A binder for this site has to cover a hydrophobic surface while also satisfying the polar groups in and around it. The target, a glyceraldehyde 3-phosphate dehydrogenase NAD-binding domain-containing protein from Gammaproteobacteria, presents a strand whose backbone needs hydrogen-bond partners, a neighbouring helix with nonpolar side chains, and a charged rim.

Target sequence: MAYRIAINGYGRIGQCVLRALVERAEPRLEVVAINELSGLDTIAYLTRYDTTHGGFPARVEVNGDHLVVDDRAIRVLSEPDPSRLPWRELGIDLVLECSGS

Starting minibinder, 65 residues: RKPIFIPIGSSNFFKENNEFELEVNSDYGKALKEAYEERGFLYSKPYKSKDKYISIEDIIEILEQ

Here is the predicted structure of the unmutated complex.
């Protein structure tokens, strides 16, 4: 059973965190949620086209409210108030807080 | 068991070990800690962290404690 990870913030920090977790492919960790104000289509574009690291090391698709990375679905939220994020309802074990100041 | 949060202060994409810099000892970091703790999250860092960095191995260790 994998620990459920959420990433809050999807700027350069959040993008690097997701990339590192995907490259590591650790079966005990699963990213299941991302919160980013710019929205799902922007997140998908930024994930696919990170020219600093070359291509993303996995297939990236959009399906409904989810970013799909190598057939693993990640729920994408766009909630500006961190106290309103449904981390407990989503069963999150760990939040990686990447939003900066 | 309570859920955990880890604040990341910068991405060190030039480091080869997939290590991330922690957000610590700033007014912003303290405010984040309070906000997450009010929601029932625990701030966690590795037992032997040398100030600022955390690896994926460290994250697994924290979660498995």
């Amino acid at each position: 059973m994998a620990y459920r990870i959420a990433i809050n913030g999807y700027g350069r920090i959040g993008q690097c965190v997701l990339r590192a977790l995907v490259e590591r492919a650790e079966p005990r960790l699963e990213v299941v949620a991302i919160n980013e104000l710019s929205g799902l289509d922007t997140i998908a574009y930024l994930t696919r086209y990170d020219t600093t690291h070359g291509g993303f090391p996995a297939r990236v698709e959009v399906n409904g409210d989810h970013l799909v990375v190598d057939d693993r679905a990640i729920r994408v939220l766009s909630e500006p108030d961190p106290s309103r994020l449904p981390w407990r309802e989503l069963g999150i074990d760990l939040v990686l807080e990447c939003s900066g100041s | 068991r309570k859920p955990i949060f880890i604040p990341i202060g910068s991405s060190n994409f030039f480091k080869e070990n997939n290590e991330f810099e922690l957000e610590v000892n700033s007014d912003y970091g303290k405010a984040l800690k309070e906000a997450y703790e009010e929601r029932g999250f625990l701030y966690s860092k590795p037992y032997k962290s040398k100030d600022k960095y955390i690896s994926i191995e460290d994250i697994i260790e924290i979660l498995e404690q």

All structures here are computed, and each change in binding is a prediction drawn from the variant's modelled interface, with nothing measured.

At the start, binder I4, I6 and I8 make backbone hydrogen bonds with target D93, V95 and E97. The binder's first helix lies against that same stretch, while its second helix meets the region from target A20 to L29. Each step makes two substitutions in the incumbent, the best design so far.

## Step 1: Y28L and G40P

Both substitutions fall in binder loops, where Y28 rests on target G100 and G40 grazes target R88. The result is a predicted loss, and the starting design stays. The variant cannot be placed on the target with confidence, so its contacts are unknown. Proline may restrict a turn that glycine allows, or leucine may be a poor stand-in for the ring.

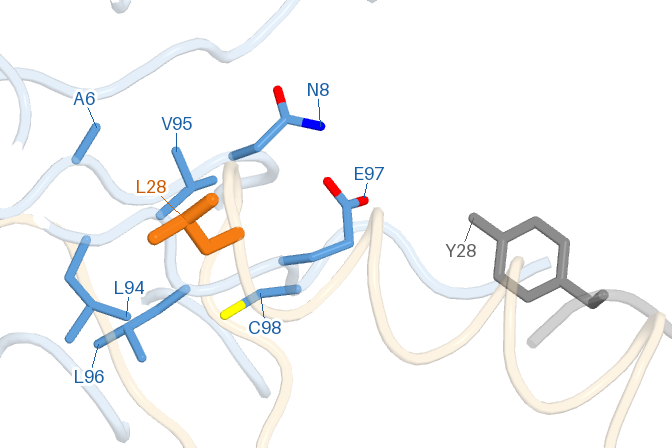
Y28L, with the variant laid onto the earlier pose near target N8 and L94 to C98; the old side chain is gray, the new one orange and target residues blue. Each close-up shows one of several predicted models, with close polar atoms joined by dashes; the text follows the consensus of the predictions, so the two can differ.

## Step 2: Y36V and R39S

Binder Y36, in the first helix, lies against target V95 and E97 and hydrogen bonds to E97. In the following loop, R39 bonds to the backbone of target L85 and, through its own backbone, to target R88. Predicted affinity decreases with the pair.

Valine makes no lasting contact, and serine keeps only the backbone bond to R88. The shorter side chains probably leave this face less well covered, though their effects cannot be separated.

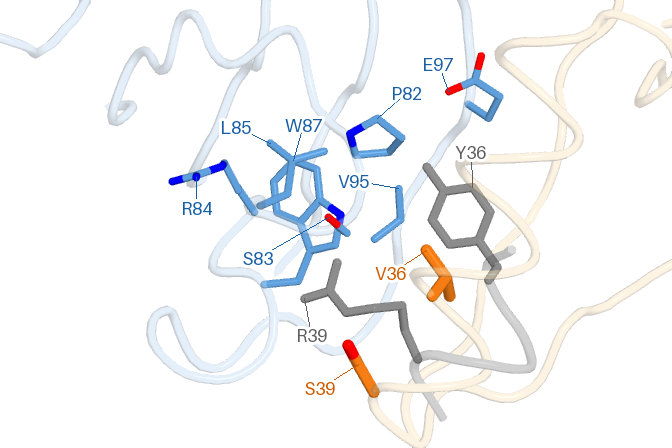
Y36V and R39S beside target L85, W87, V95 and E97.

## Step 3: I8N and E57D

Just past the binder's first strand, I8 sits against target I13 and C98 and pairs its backbone with E97. Binder E57, in the second helix, forms a salt bridge with target R24. These substitutions are expected to reduce affinity.

Aspartate preserves the salt bridge, whereas asparagine merely touches target E97, without the backbone bond or the hydrophobic contacts. A polar amide in a nonpolar spot is the likelier cause.

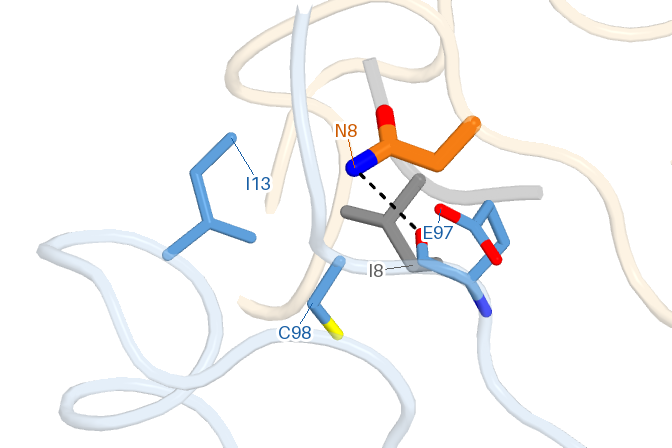
I8N with target I13, E97 and C98.

## Step 4: Y36F and I56V

Y36F removes the hydroxyl from the binder residue that hydrogen bonds to target E97. I56V shortens a second-helix side chain nestled among target A20, L21 and R24. A large predicted loss follows.

No reliable bound arrangement emerges. Two small deletions may weaken the hold of both helices at once, but there are no contacts to confirm this.

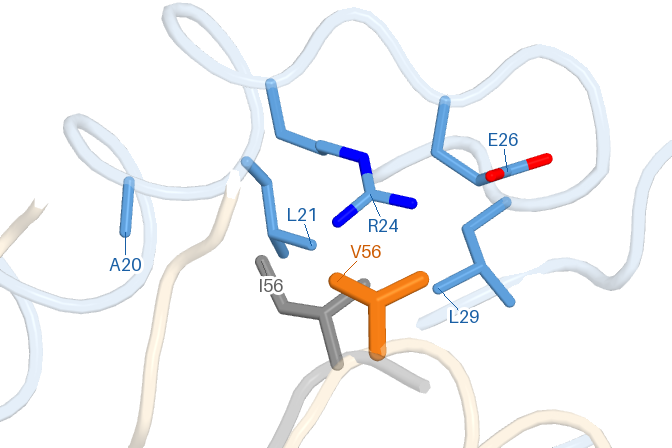
I56V among target A20, L21, R24, E26 and L29.

## Step 5: F13Y and E57D

Binder F13, in the second strand, has no stable contact with the target, and E57 pairs with target R24. Together the substitutions are predicted to boost binding greatly, and both are carried forward in a new incumbent.

Y13 also stays clear of the target, D57 keeps the salt bridge, and neighbouring binder F14 now reaches target C16. The second strand may settle differently, but the contacts hardly explain so large a change. E57D has now appeared in both a loss and a gain, a warning against judging one substitution by its pair's outcome.

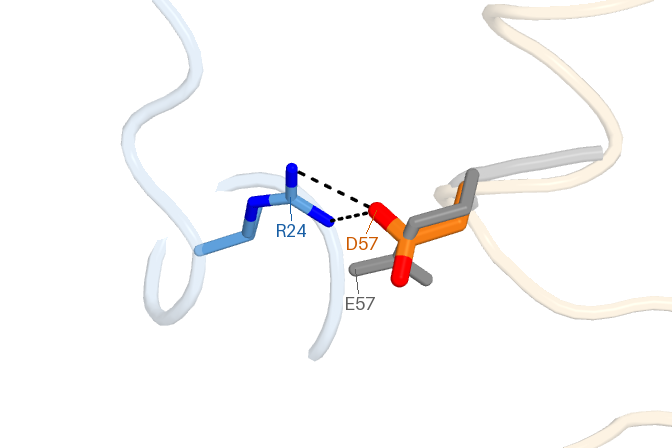
E57D next to target R24.

## Step 6: E38K and Y43D

Neither binder E38, in the first helix, nor Y43, in the loop beyond, touches the target consistently. Reversing one charge and adding another is predicted to diminish binding sharply.

The new residues also make no steady contact, yet binder F14 leaves target C16 and A20, and binder F20 leaves C16. The effect appears indirect, perhaps through the binder's own packing.

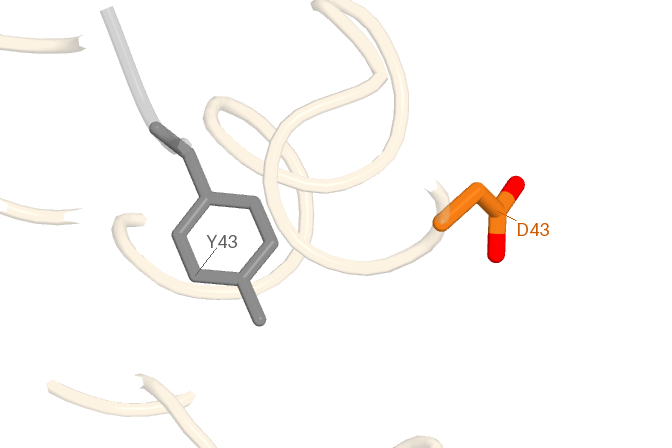
Y43D, with the old binder laid onto the new pose and no target residue close enough to draw.

## Step 7: E23D and V24I

These conservative substitutions lie in the binder's third strand, at positions without a regular target partner. Predicted affinity decreases steeply.

Both remain off the interface. Binder L32 and A35 pick up target P82, but binder I6 loses target L96 and binder S11 loses target C16. A change of shape within the binder may disturb how its other strands sit.

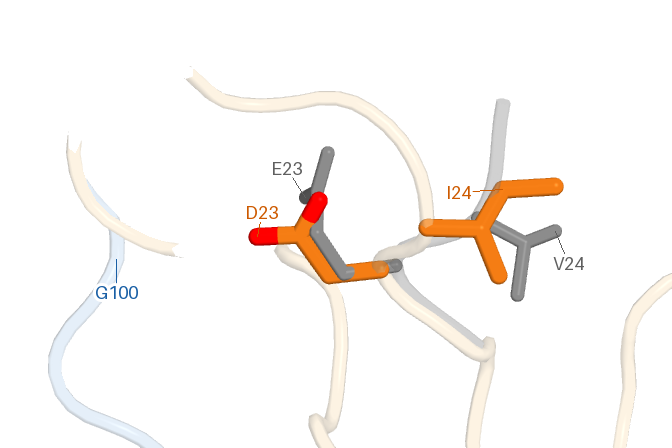
E23D and V24I, with target G100.

## Step 8: P7H and F14Y

Binder P7, in the first strand, only brushes target E97, while F14, in the second, covers target C16 and A20. This pair brings a large predicted loss.

Histidine lies against E97, but tyrosine loses its place on the target helix, and binder F20 also slips from C16. The added hydroxyl may suit that nonpolar patch poorly, or the first strand may miss proline's rigidity.

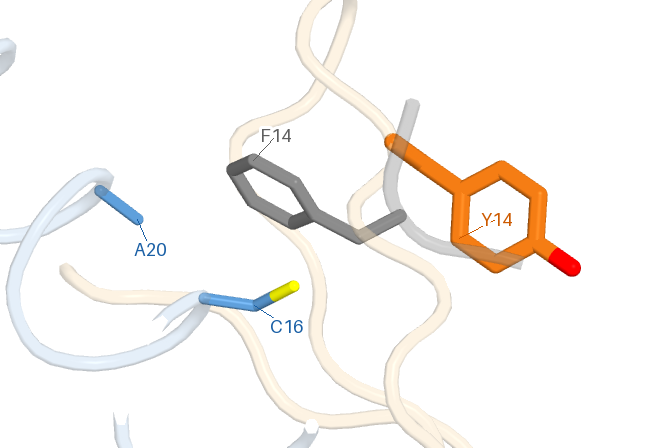
F14Y near target C16 and A20.

## Step 9: R39K and I56V

In the incumbent, binder R39 lies on target P82 and S83 and hydrogen bonds with the P82 backbone and with R88. Binder I56 still meets target A20, L21 and R24. The substitutions are expected to reduce affinity.

Lysine keeps the charge but makes only glancing contacts, and valine no longer reaches A20. Both variants containing I56V have fared worse, which suggests that valine underfills this site, although it is never tested alone.

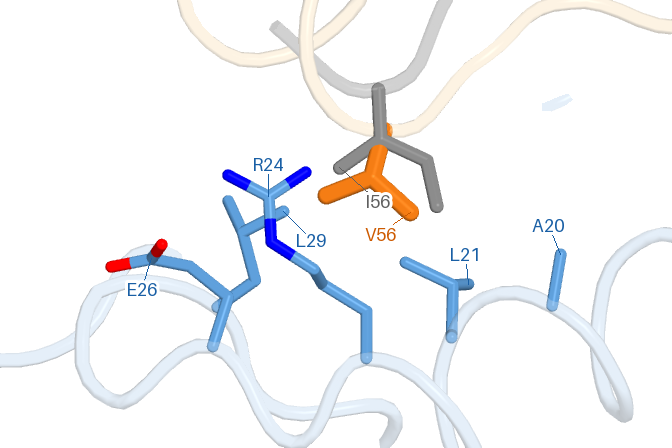
I56V with target A20, L21, R24, E26 and L29.

## Step 10: I4V and I56M

Binder I4, in the first strand, pairs its backbone with target D93 and V95 and rests on L94; I56 occupies the site formed by target A20, L21 and R24. Here the outcome is a predicted loss.

Both new residues keep those partners, so their own contacts do not explain it. Elsewhere, binder Y13 replaces F14 on target C16 and A20. Touching the same residues need not mean fitting them equally well.

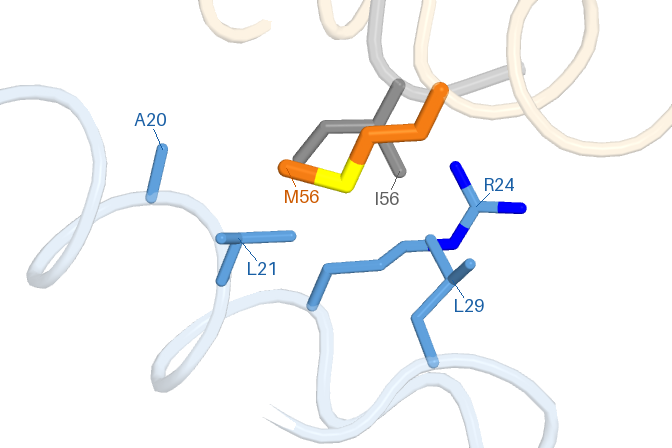
I56M against target A20, L21, R24 and L29.

## Step 11: F5Y and F14Q

Binder F5, in the first strand, skims target L94 and V95, and F14 lies on target C16 and A20. Replacing them is predicted to diminish binding.

Tyrosine settles onto V95, but glutamine finds no lasting partner, and binder S11 and F20 both lose C16. As in step 8, a more polar residue at position 14 accompanies poorer coverage of that patch, a plausible source of the loss.

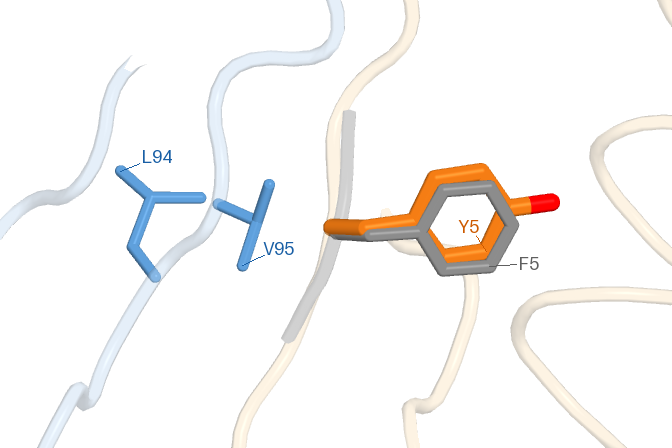
F5Y beside target L94 and V95.

## Step 12: P7Y and F20E

Binder P7 has only a light contact with target E97, whereas F20, in the third strand, spans target C16, V17 and A20. Predicted affinity decreases greatly.

Tyrosine leans on E97, but glutamate holds none of the old ring's contacts, and binder S11 and F14 lose theirs on the same patch. The likely problem is the cost of stripping water from a carboxylate to set it against nonpolar side chains.

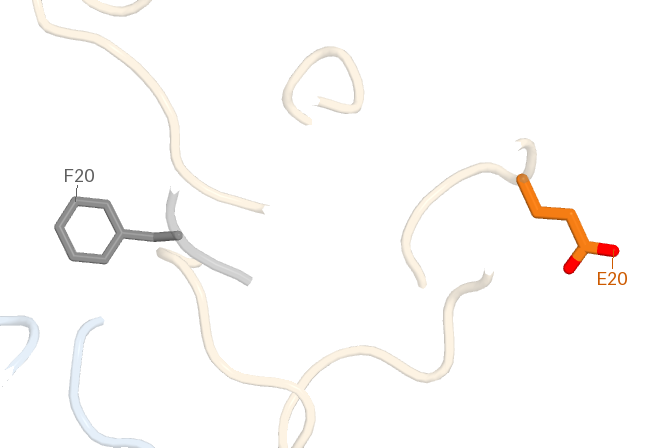
F20E, with the old binder overlaid on the new pose and no target residue within drawing range.

## Step 13: Y36L and R39V

Binder Y36 contacts target V95 and hydrogen bonds to E97, while R39 engages target P82, S83 and R88. Making both aliphatic is expected to reduce affinity substantially.

Leucine lies against target W87 and V95, and valine against R88, but the hydrogen bonds from both positions disappear. The new nonpolar contacts apparently fail to make up for what is removed.

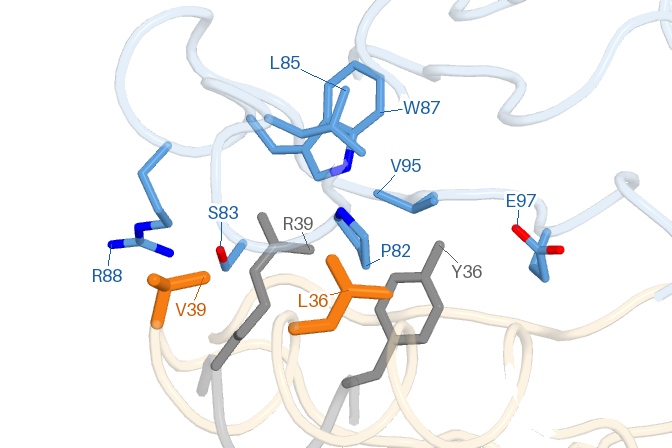
Y36L and R39V among target P82, S83, W87, R88, V95 and E97.

## Step 14: I6E and I59L

Binder I6 is central to the strand pairing, with backbone bonds to target V95 and E97 and its side chain on L94 and L96. From the second helix, I59 just reaches the same two leucines. The predicted loss is large.

The model gives no trustworthy placement for this variant. A charge introduced between two leucines is the natural suspect, though a contribution from I59L cannot be excluded.

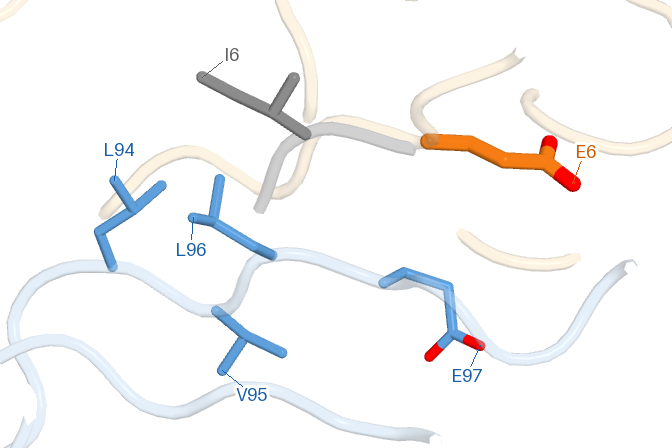
I6E, with the variant laid onto the earlier pose beside target L94 to E97.

## Step 15: P3I and R39G

Binder P3, just before the first strand, touches target D93. R39G removes the side chain that lies on target P82 and S83, at a position whose backbone bonds to target R88. Predicted affinity increases, and both substitutions join the incumbent.

Isoleucine fits against target W87, R88 and I92, while glycine scarcely meets R88. Binder F5 gains target W87, I8 gains target L96 and L22 gains target V17, although binder F14 gives up C16 and A20. Broader hydrophobic packing probably outweighs the lost contacts, and glycine may give the loop room to adjust. Neither substitution can take the credit alone.

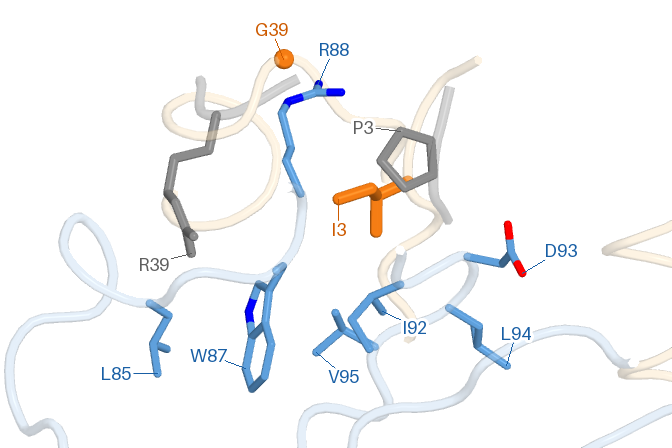
P3I and R39G with target W87, R88, I92, D93 and their neighbours.

## Step 16: E23D and F41Y

In the new incumbent, neither binder E23, in the third strand, nor loop residue F41 has a persistent target contact. The pair is predicted to diminish binding severely.

The replacements gain no partners, while binder I3 loses target R88, F20 loses target C16 and L22 loses target V17. An internal disturbance seems likely. E23D features in two large losses, each time with another substitution.

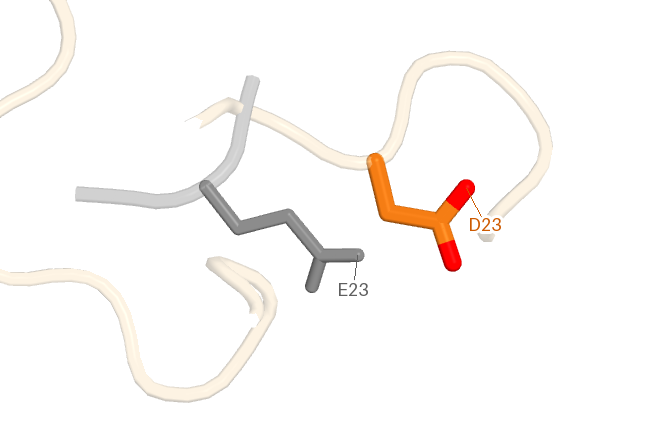
E23D, with the old binder superimposed on the new pose and no target residue near enough to show.

## Step 17: G40E and E64F

Binder G40 sits in a loop at the fringe of target R88. E64, near the end of the second helix, rests on target Y3 and forms a salt bridge with target R28. A large predicted loss results.

Phenylalanine touches both Y3 and R28 but cannot pair charges, and E40 has no steady partner. The whole binder shifts, taking I3 off target I92 and F5 off target W87. Either the missing salt bridge or a less flexible loop could be responsible.

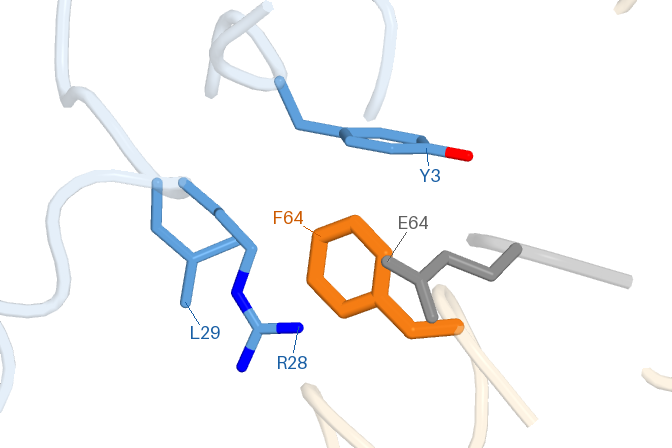
E64F beside target Y3, R28 and L29.

## Step 18: F5R and L22A

Binder F5 now lies against target W87 and V95, and L22, in the third strand, covers target V17. These substitutions are expected to reduce affinity sharply.

Arginine keeps V95 and forms a salt bridge with target E97, but loses W87, and alanine falls short of V17. The new charge pair seems unable to repay the hydrophobic packing given up.

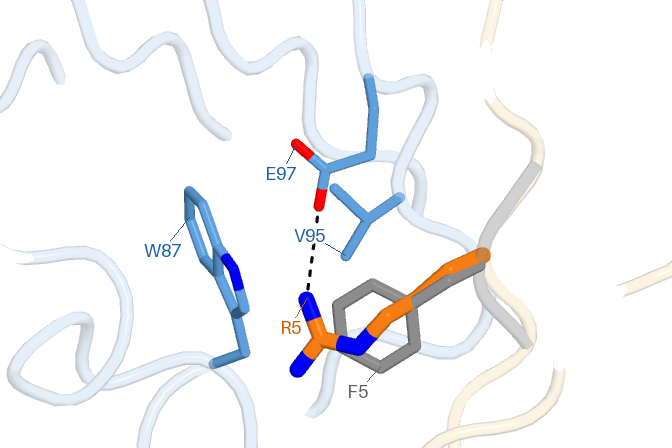
F5R with target W87, V95 and E97.

## The final design and what the target favors

The best design is the incumbent from step 15. It carries P3I, F13Y, R39G and E57D, and shows a large predicted gain over the start, with a confidently modelled interface.

Final sequence: RKIIFIPIGSSNYFKENNEFELEVNSDYGKALKEAYEEGGFLYSKPYKSKDKYISIDDIIEILEQ

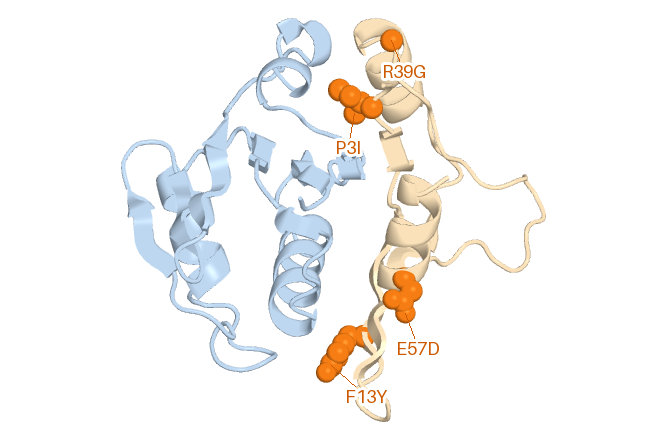
The final complex, with the target pale blue, the binder pale orange and side chains that differ from the start as orange spheres.

The predictions favor a binder that pairs its backbone with target D93, V95 and E97 through positions 4, 6 and 8, and flanks those bonds with hydrophobic side chains. On one side, binder I4, I6 and I8 cover target L94, L96, C98 and I13. On the other, binder I3 and an aromatic F5 meet target W87, an arrangement seen with glycine at binder position 39.

The target helix calls for large nonpolar residues such as binder F20 and L22, with isoleucine at 56. Binder I59, I60 and L63 extend the packing toward target L29 and Y3, and acidic residues at binder positions 57 and 64 pair with target R24 and R28.

The predictions disfavor polar or charged replacements at binder positions 5, 6, 8, 14 and 20, and every pair that replaces Y36 or I56. They also argue for care at positions off the interface, such as binder 23, 24 and 43, where changes may unsettle distant contacts. Because the substitutions come in pairs, each preference for a single position remains an inference.